The starting design is a nanobody modelled against a SprT-like domain-containing protein from Pseudomonadota, which it meets mainly through its CDR2 and CDR3 loops.

Target: MRKRTTDGRETPGPGGRLHLTPDCMENAYEYLRTTLPFRRMNLPHADNLVFRVMGARDRFGHFRGRIKTKPELNEIGVSIRVVKSTDLLMATMAHEMIHLYQHENGSCTRSSHNSEFERIAARVCRIHGFDRETF

Starting design: QVQLVESGGGLVQPGGSLRLSCAASGSISSFHMVGWYRQAPGEQRESVASMISEESIEYADSVKGRFTISRDNAKNTVALQMNSLKPEDTAVYYCHAAKAFRRYLISYWGQGTQVTVSS

In silico complex, binder last:
Amino acid sequence: MRKRTTDGRETPGPGGRLHLTPDCMENAYEYLRTTLPFRRMNLPHADNLVFRVMGARDRFGHFRGRIKTKPELNEIGVSIRVVKSTDLLMATMAHEMIHLYQHENGSCTRSSHNSEFERIAARVCRIHGFDRETF
Amino acid sequence: QVQLVESGGGLVQPGGSLRLSCAASGSISSFHMVGWYRQAPGEQRESVASMISEESIEYADSVKGRFTISRDNAKNTVALQMNSLKPEDTAVYYCHAAKAFRRYLISYWGQGTQVTVSS
């Protein structure tokens, strides 16, 4: 564990931060997939997804179905620019996994955050301790 | 609605220092990211400094080592300390804050403060 010792105002520097890689995303996905509530939701194994590190500054992540390069696979992306902690990686991954679930079950609507999404999100946030307001 | 108000701009000689301050109407601790951008006439607005946490701060290469971003949650302010100023730092400087919503970042901008570095 690294502690920060200062005599006053903190200075900027290359302190500790998440080293975001596709492997990190895969491990986060598999942890969540094998715990509640996702464990009961029959989500595909990580080997059947594409995990992409993004550079977006305006969002934490995305879900994209039927990607062009592998039309049989779905993609989950996470932004290296804005997701700087394991807590944020887990919350972001869980959010996109709800979209994956709805895609796999054909329950997507024009509103991507429909009532089904909100019910699952509330349960996910309760179980894993994510901030419901920002999720 | 969040409002951001910059202060501290002005005219300064090369090699001088200025401290910009940005006051927020909402709690600054609720923002995922705070930062400063600048825009010179005829150019695109560019990121100067951004802060997610004390351990995740990024600076433009052109200002690294000279500028320091900080925030004071008790005073609800974000600051940019600018040292060793150069004529190429002349620009309108904008306070920026981003709040998380549904895994998106919603940006809020101040109206800007002019910094002019000239003999």

Numbering is sequential along each chain, with no antibody scheme, and residues are the binder's unless marked as the target's. His32, Ala100, Arg103 and Leu105 gather around target Phe60, and the last two form backbone hydrogen bonds with target Phe60 and Asp58, respectively. In CDR2, Ile52 and Ser56 rest against target Lys84, while Glu58 pairs with nearby positive charges. All structures and binding effects here are computed, not measured, and may be mistaken.

## Variant 1: position 102

Q: Where does isoleucine in place of Arg102 stand against the starting design?

A: Behind it in predicted binding. Arg102 lies against target His113 and forms a salt bridge with target Glu118. With isoleucine, no reliable pose emerges. A branched, nonpolar side chain may suit this polar spot poorly. Arginine stays.

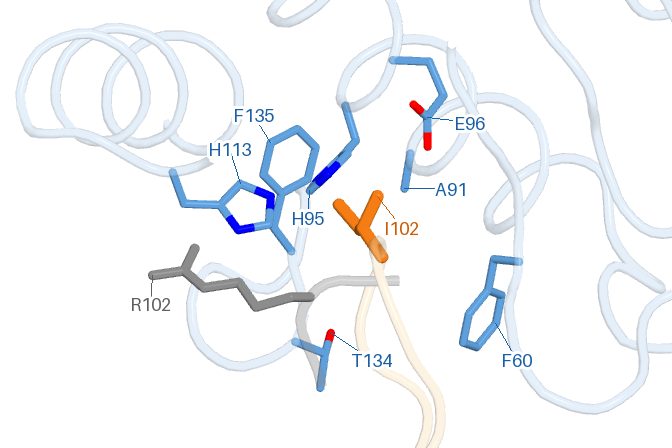
Isoleucine (orange) in place of Arg102 (gray), overlaid on the earlier pose, with target residues including His95, His113 and Thr134 in blue. Here and below, any dashes link polar atoms that lie close in one sampled model; a bond that most other predictions lack is treated as absent in the text.

## Variant 2: positions 56 and 105

Q: Would glutamate in place of Ser56, with phenylalanine in place of Leu105, make this nanobody worse at binding the target, or better?

A: Worse, by prediction. Ser56 touches target Lys84, and Leu105 fits among target Asp58, Phe60 and Val82. The variant cannot be placed with confidence. The ring may crowd that niche, but either substitution could be responsible, and both are dropped.

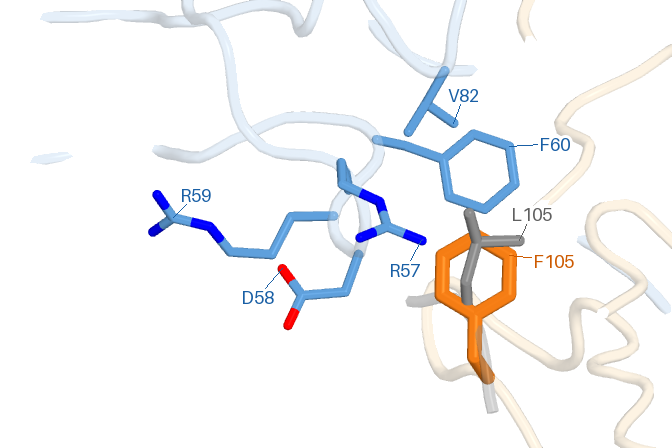
Phenylalanine in place of Leu105, with target Asp58, Phe60 and Val82.

## Variant 3: positions 55 and 102

Q: Does tyrosine in place of Glu55, with histidine in place of Arg102, impair binding?

A: No, predicted binding improves. Glu55 only grazes a glycine-rich target loop, whereas tyrosine settles against target Gly16 and Ser85. His102 gives up the salt bridge, stays against target His113 and hydrogen-bonds to the backbone of target Thr134 and Phe135. Met33, Tyr37 and Ser50 also pick up target Arg57. The credit cannot be divided, and both substitutions carry forward.

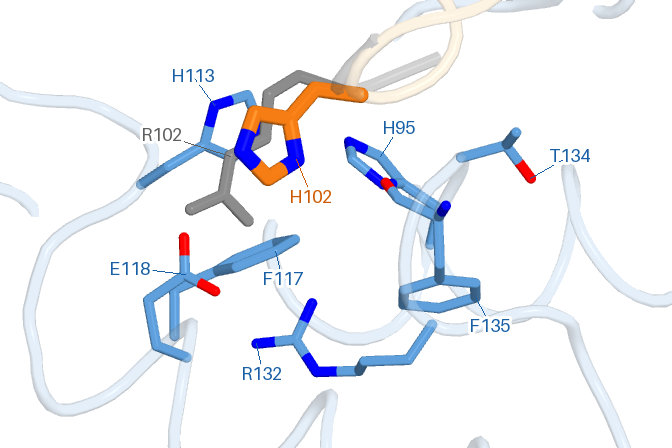
Histidine in place of Arg102, with target His113, Glu118, Thr134 and Phe135.

## Variant 4: position 100

Q: How does tyrosine in place of Ala100 change binding?

A: It erodes predicted binding. Alanine's methyl group sits against target Phe60 and Thr134, and tyrosine leaves the pose uncertain. There is probably too little room for a ring, so alanine stays.

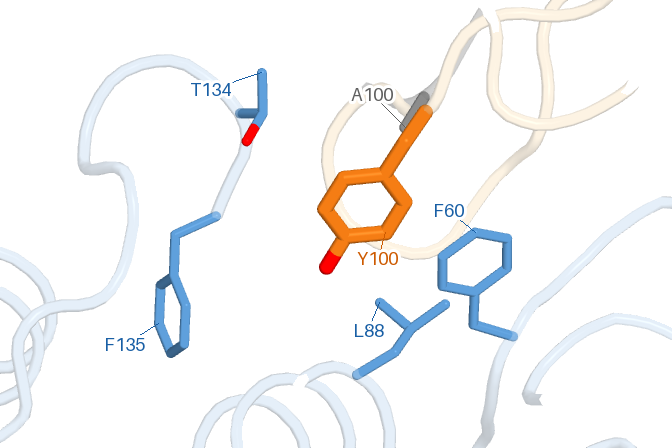
Tyrosine in place of Ala100, with target Phe60, Leu88 and Thr134.

## Variant 5: position 55

Q: Where does serine in place of Tyr55 stand against the best design so far?

A: About level in predicted binding. Tyrosine's packing against target Gly16 and Ser85 gives way to a faint touch on the glycine-rich loop, and Ile57 leaves target Pro12. The ring seems dispensable, but with no gain from serine, Tyr55 remains.

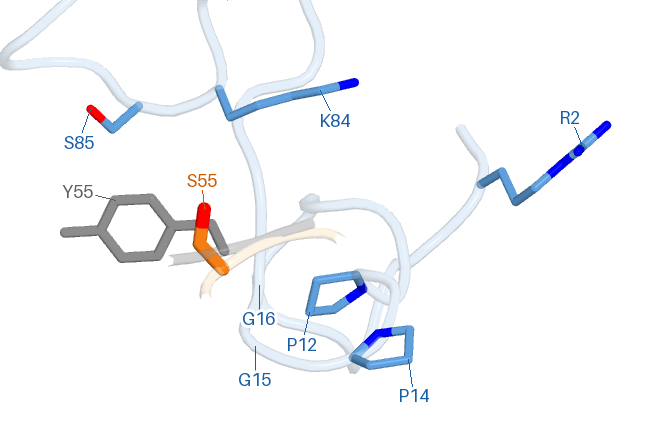
Serine in place of Tyr55, with target Pro12, Gly16 and Ser85.

## Variant 6: position 104

Q: Would glycine in place of Tyr104 leave the nanobody worse at binding its target, or better?

A: Neither, as modelled. Tyrosine leans on target Arg59, while glycine hardly meets that stretch, and Met33 loses touch with target Arg57. This ring apparently adds little overall. Glycine is not adopted.

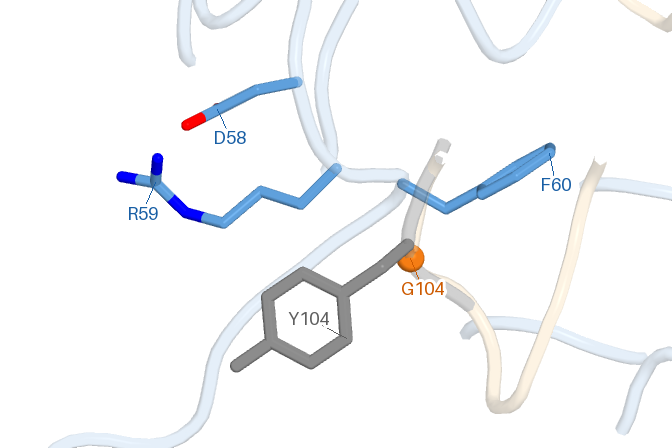
Glycine in place of Tyr104, with target Asp58, Arg59 and Phe60.

## Variant 7: position 50

Q: Does tyrosine in place of Ser50 impair binding?

A: No, predicted binding is essentially intact. Serine's hydrogen bond to target Arg57 becomes a glancing contact, and Met33, Ser53 and Ile57 lose packing. These losses do not explain the even result, though they suggest a forgiving region. Ser50 stays.

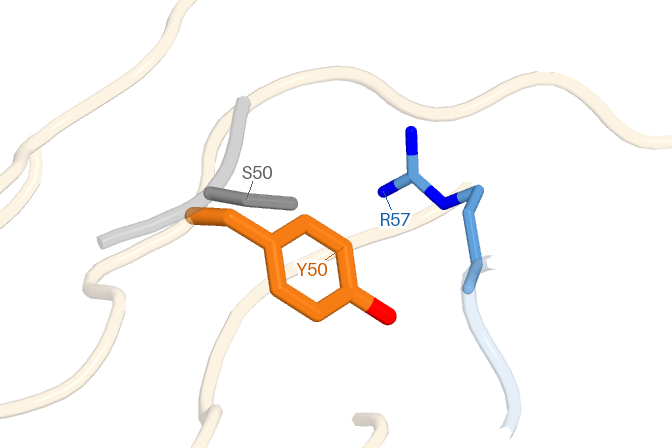
Tyrosine in place of Ser50, with target Arg57.

## Variant 8: position 52

Q: What does arginine in place of Ile52 do to binding?

A: It weakens predicted binding. Isoleucine lies against target Val82 and Lys84, and arginine yields no dependable pose. Trading a hydrophobic contact for a positive charge beside a lysine is a plausible cause. Isoleucine is kept.

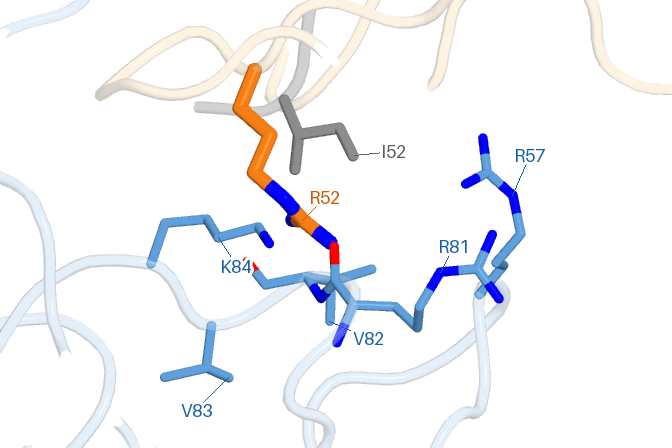
Arginine in place of Ile52, overlaid on the earlier pose, with target Arg81, Val82 and Lys84.

## Variant 9: position 104

Q: Where does serine in place of Tyr104 stand against the best design so far?

A: Ahead in predicted binding. Serine gives up the ring's contact with target Arg59 and only brushes that segment, while Ile57 leaves target Pro12. The contacts do not explain why serine helps when glycine does not. Ser104 carries forward.

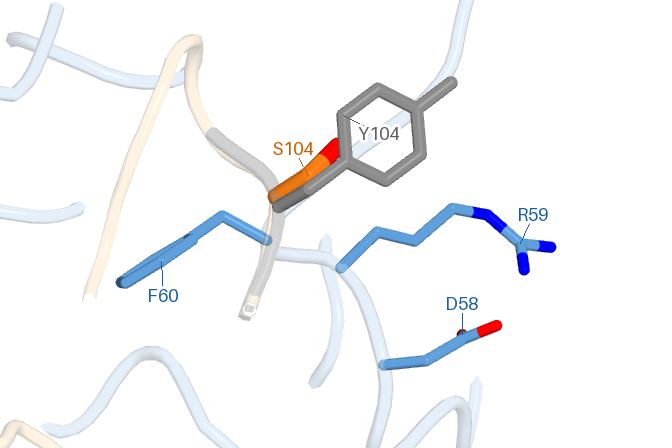
Serine in place of Tyr104, with target Asp58, Arg59 and Phe60.

## Variant 10: positions 58 and 105

Q: With lysine in place of Glu58 and methionine in place of Leu105, would this design be worse at binding the target, or better?

A: Far worse, by prediction. Glu58 now forms salt bridges with target Arg57 and Arg81, and Leu105 nestles against target Phe60 and Val82. The variant has no trustworthy pose. Reversing the charge likely turns attraction into repulsion, although methionine may contribute too. Neither is kept.

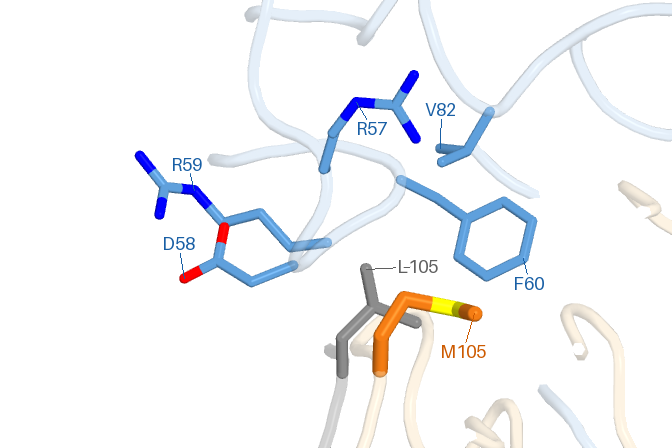
Methionine in place of Leu105, with target Asp58, Phe60 and Val82.

## Variant 11: positions 50 and 56

Q: Does leucine in place of Ser50, with lysine in place of Ser56, impair binding?

A: Yes, predicted binding suffers. Leucine cannot keep Ser50's hydrogen bond to target Arg57. Lys56 still touches target Lys84 but loses serine's hydrogen bond to it. The Glu58 salt bridge to target Arg81 and the His102 bond to target Phe135 also disappear. Extra positive charge may be unwelcome here, though its effect is not isolated. Both serines stay.

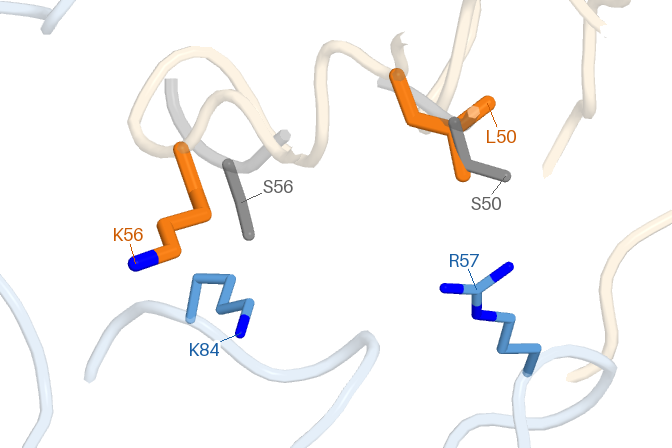
Leucine in place of Ser50 and lysine in place of Ser56, with target Arg57 and Lys84.

## Variant 12: positions 102 and 103

Q: How does arginine in place of His102, with methionine in place of Arg103, change binding?

A: It boosts predicted binding. Arg102 regains the salt bridge with target Glu118 while losing histidine's bond to target Phe135. Met103 sheds arginine's side-chain hydrogen bonds but keeps the backbone bonds to target Phe60 and Thr134. It still packs among target Phe60, Ala91, Thr92 and His95, and adds target Phe135. This partly hydrophobic pocket may prefer an uncharged chain, but the gain belongs to the pair. Both carry forward.

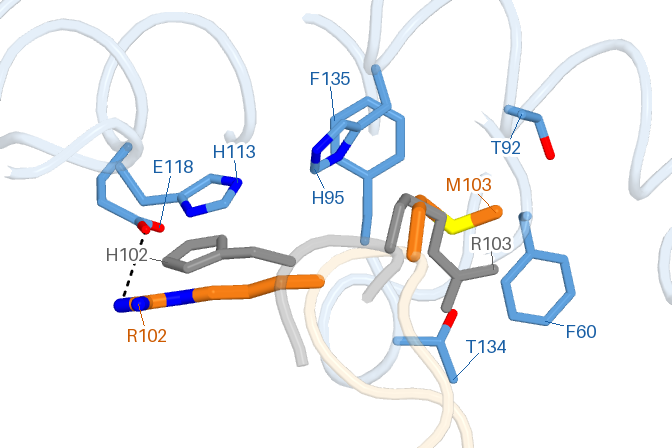
Arginine in place of His102 and methionine in place of Arg103, with target Phe60, His95, Glu118 and Phe135.

## Variant 13: position 100

Q: Where does tyrosine in place of Ala100 stand against this updated design?

A: Far behind in predicted binding. Alanine still tucks against target Phe60 and Thr134, and tyrosine again gives no reliable pose. The nearby substitutions appear to have opened no extra room. Ala100 stays.

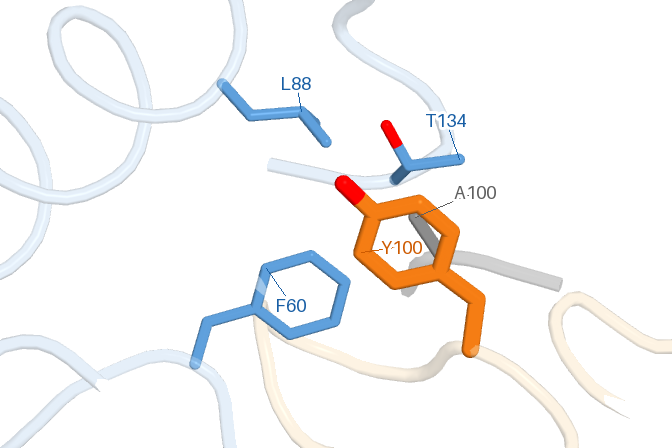
Tyrosine in place of Ala100, with target Phe60, Leu88 and Thr134.

## Variant 14: position 105

Q: Would arginine in place of Leu105 make this nanobody a worse binder of the target or a better one?

A: Much worse, as modelled. Leucine covers target Phe60 and Val82 while its backbone bonds to target Asp58. With arginine the placement is uncertain, probably because a long, charged chain fits this hydrophobic patch badly. Leucine remains.

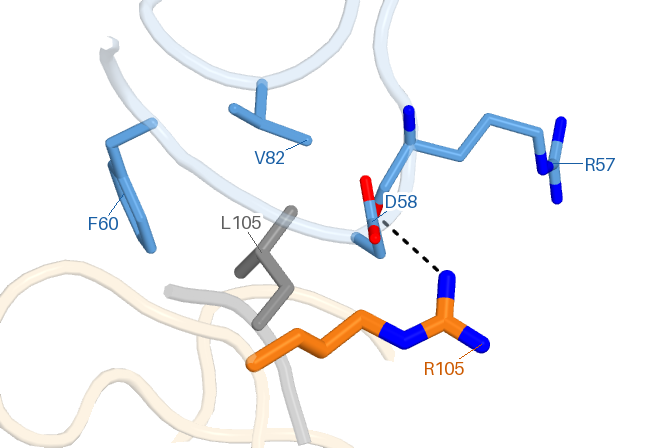
Arginine in place of Leu105, with target Arg57, Asp58, Phe60 and Val82.

## Variant 15: positions 55 and 100

Q: Does serine in place of Tyr55, with tyrosine in place of Ala100, impair binding?

A: Yes, predicted binding falls sharply. Beforehand, Tyr55 meets target Gly16 and Ala100 meets target Phe60 and Thr134; afterwards, no convincing pose forms. Tyr100 is the likely cause, since it hurts on its own while Ser55 alone is neutral in variant 5. Both are dropped.

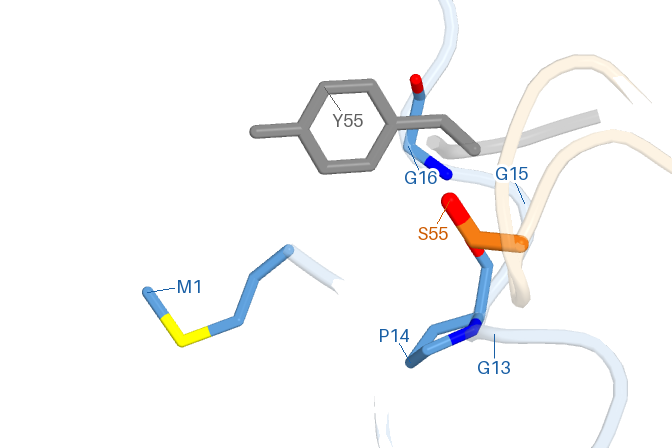
Serine in place of Tyr55, overlaid on the earlier pose, with target Gly13 through Gly16.

## Variant 16: positions 55 and 102

Q: How does phenylalanine in place of Tyr55, with asparagine in place of Arg102, change binding?

A: It leaves predicted binding about as is. Phe55 loses the contact with target Gly16 and skims target Arg17. Asn102 lacks the salt bridge but keeps the packing against target His113 and the backbone bond to target Thr134, which Met103 now also packs against. The salt bridge therefore looks optional. Neither substitution is adopted.

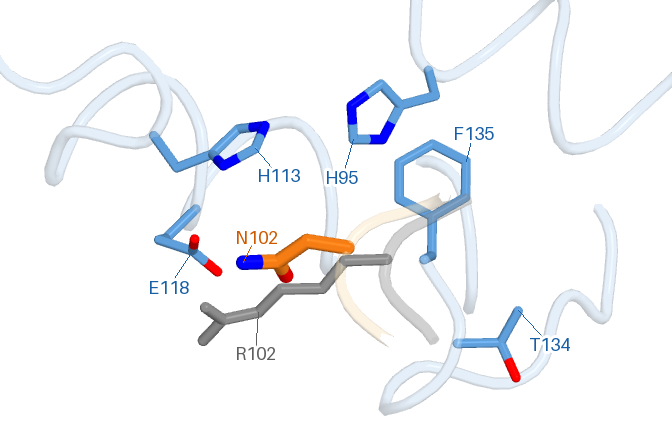
Asparagine in place of Arg102, with target His113, Glu118 and Thr134.

## Variant 17: position 59

Q: Where does aspartate in place of Tyr59 stand against the best design so far?

A: Ahead in predicted binding. Neither residue makes lasting contact with the target, although Ser56 gains a hydrogen bond to target Lys84. The benefit may be indirect, through a shift in CDR2 or added negative charge near a positive surface. Asp59 is kept.

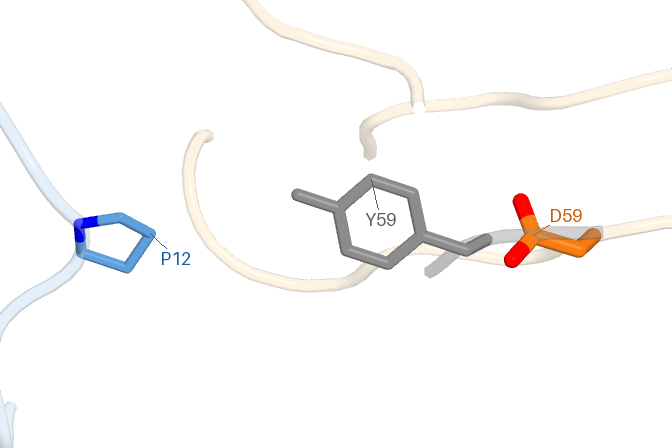
Aspartate in place of Tyr59, with target Pro12.

## What this target wants

Variant 17 is the best overall, with predicted binding far better than the start and a confidently modelled interface. It carries tyrosine in place of Glu55, aspartate in place of Tyr59, methionine in place of Arg103 and serine in place of Tyr104.

Final design: QVQLVESGGGLVQPGGSLRLSCAASGSISSFHMVGWYRQAPGEQRESVASMISEYSIEDADSVKGRFTISRDNAKNTVALQMNSLKPEDTAVYYCHAAKAFRMSLISYWGQGTQVTVSS

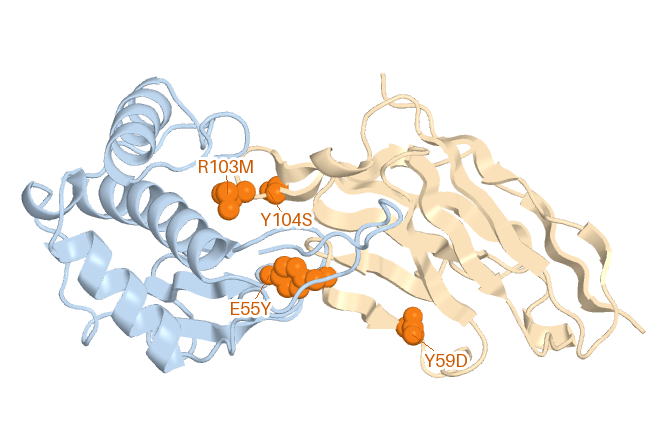
The final complex, with the target in pale blue, the binder in pale orange and side chains that differ from the start as orange spheres.

The predictions favor a close fit around target Phe60, with CDR3 held by backbone hydrogen bonds to target Asp58, Phe60 and Thr134. That means a small alanine at 100 and a hydrophobic leucine at 105, alongside the unvaried His32. Methionine suits the pocket at 103, at least when introduced with Arg102. Position 102 appears to prefer polar side chains, and serine does best of those tried at 104.

Facing target Arg57, Arg81 and Lys84, the predictions favor a CDR2 with hydrophobic Ile52, hydrogen-bonding Ser56 and acidic residues at 58 and 59. Acid is not a sure gain, since the variant containing Glu56 falls behind. Positions 50 and 55 seem more tolerant.

The changes to avoid, by prediction, are a bulky ring at 100, isoleucine at 102 and arginine at 52 or 105. Lysine at 56 or 58 and phenylalanine or methionine at 105 are also suspect, though each appears only alongside another substitution.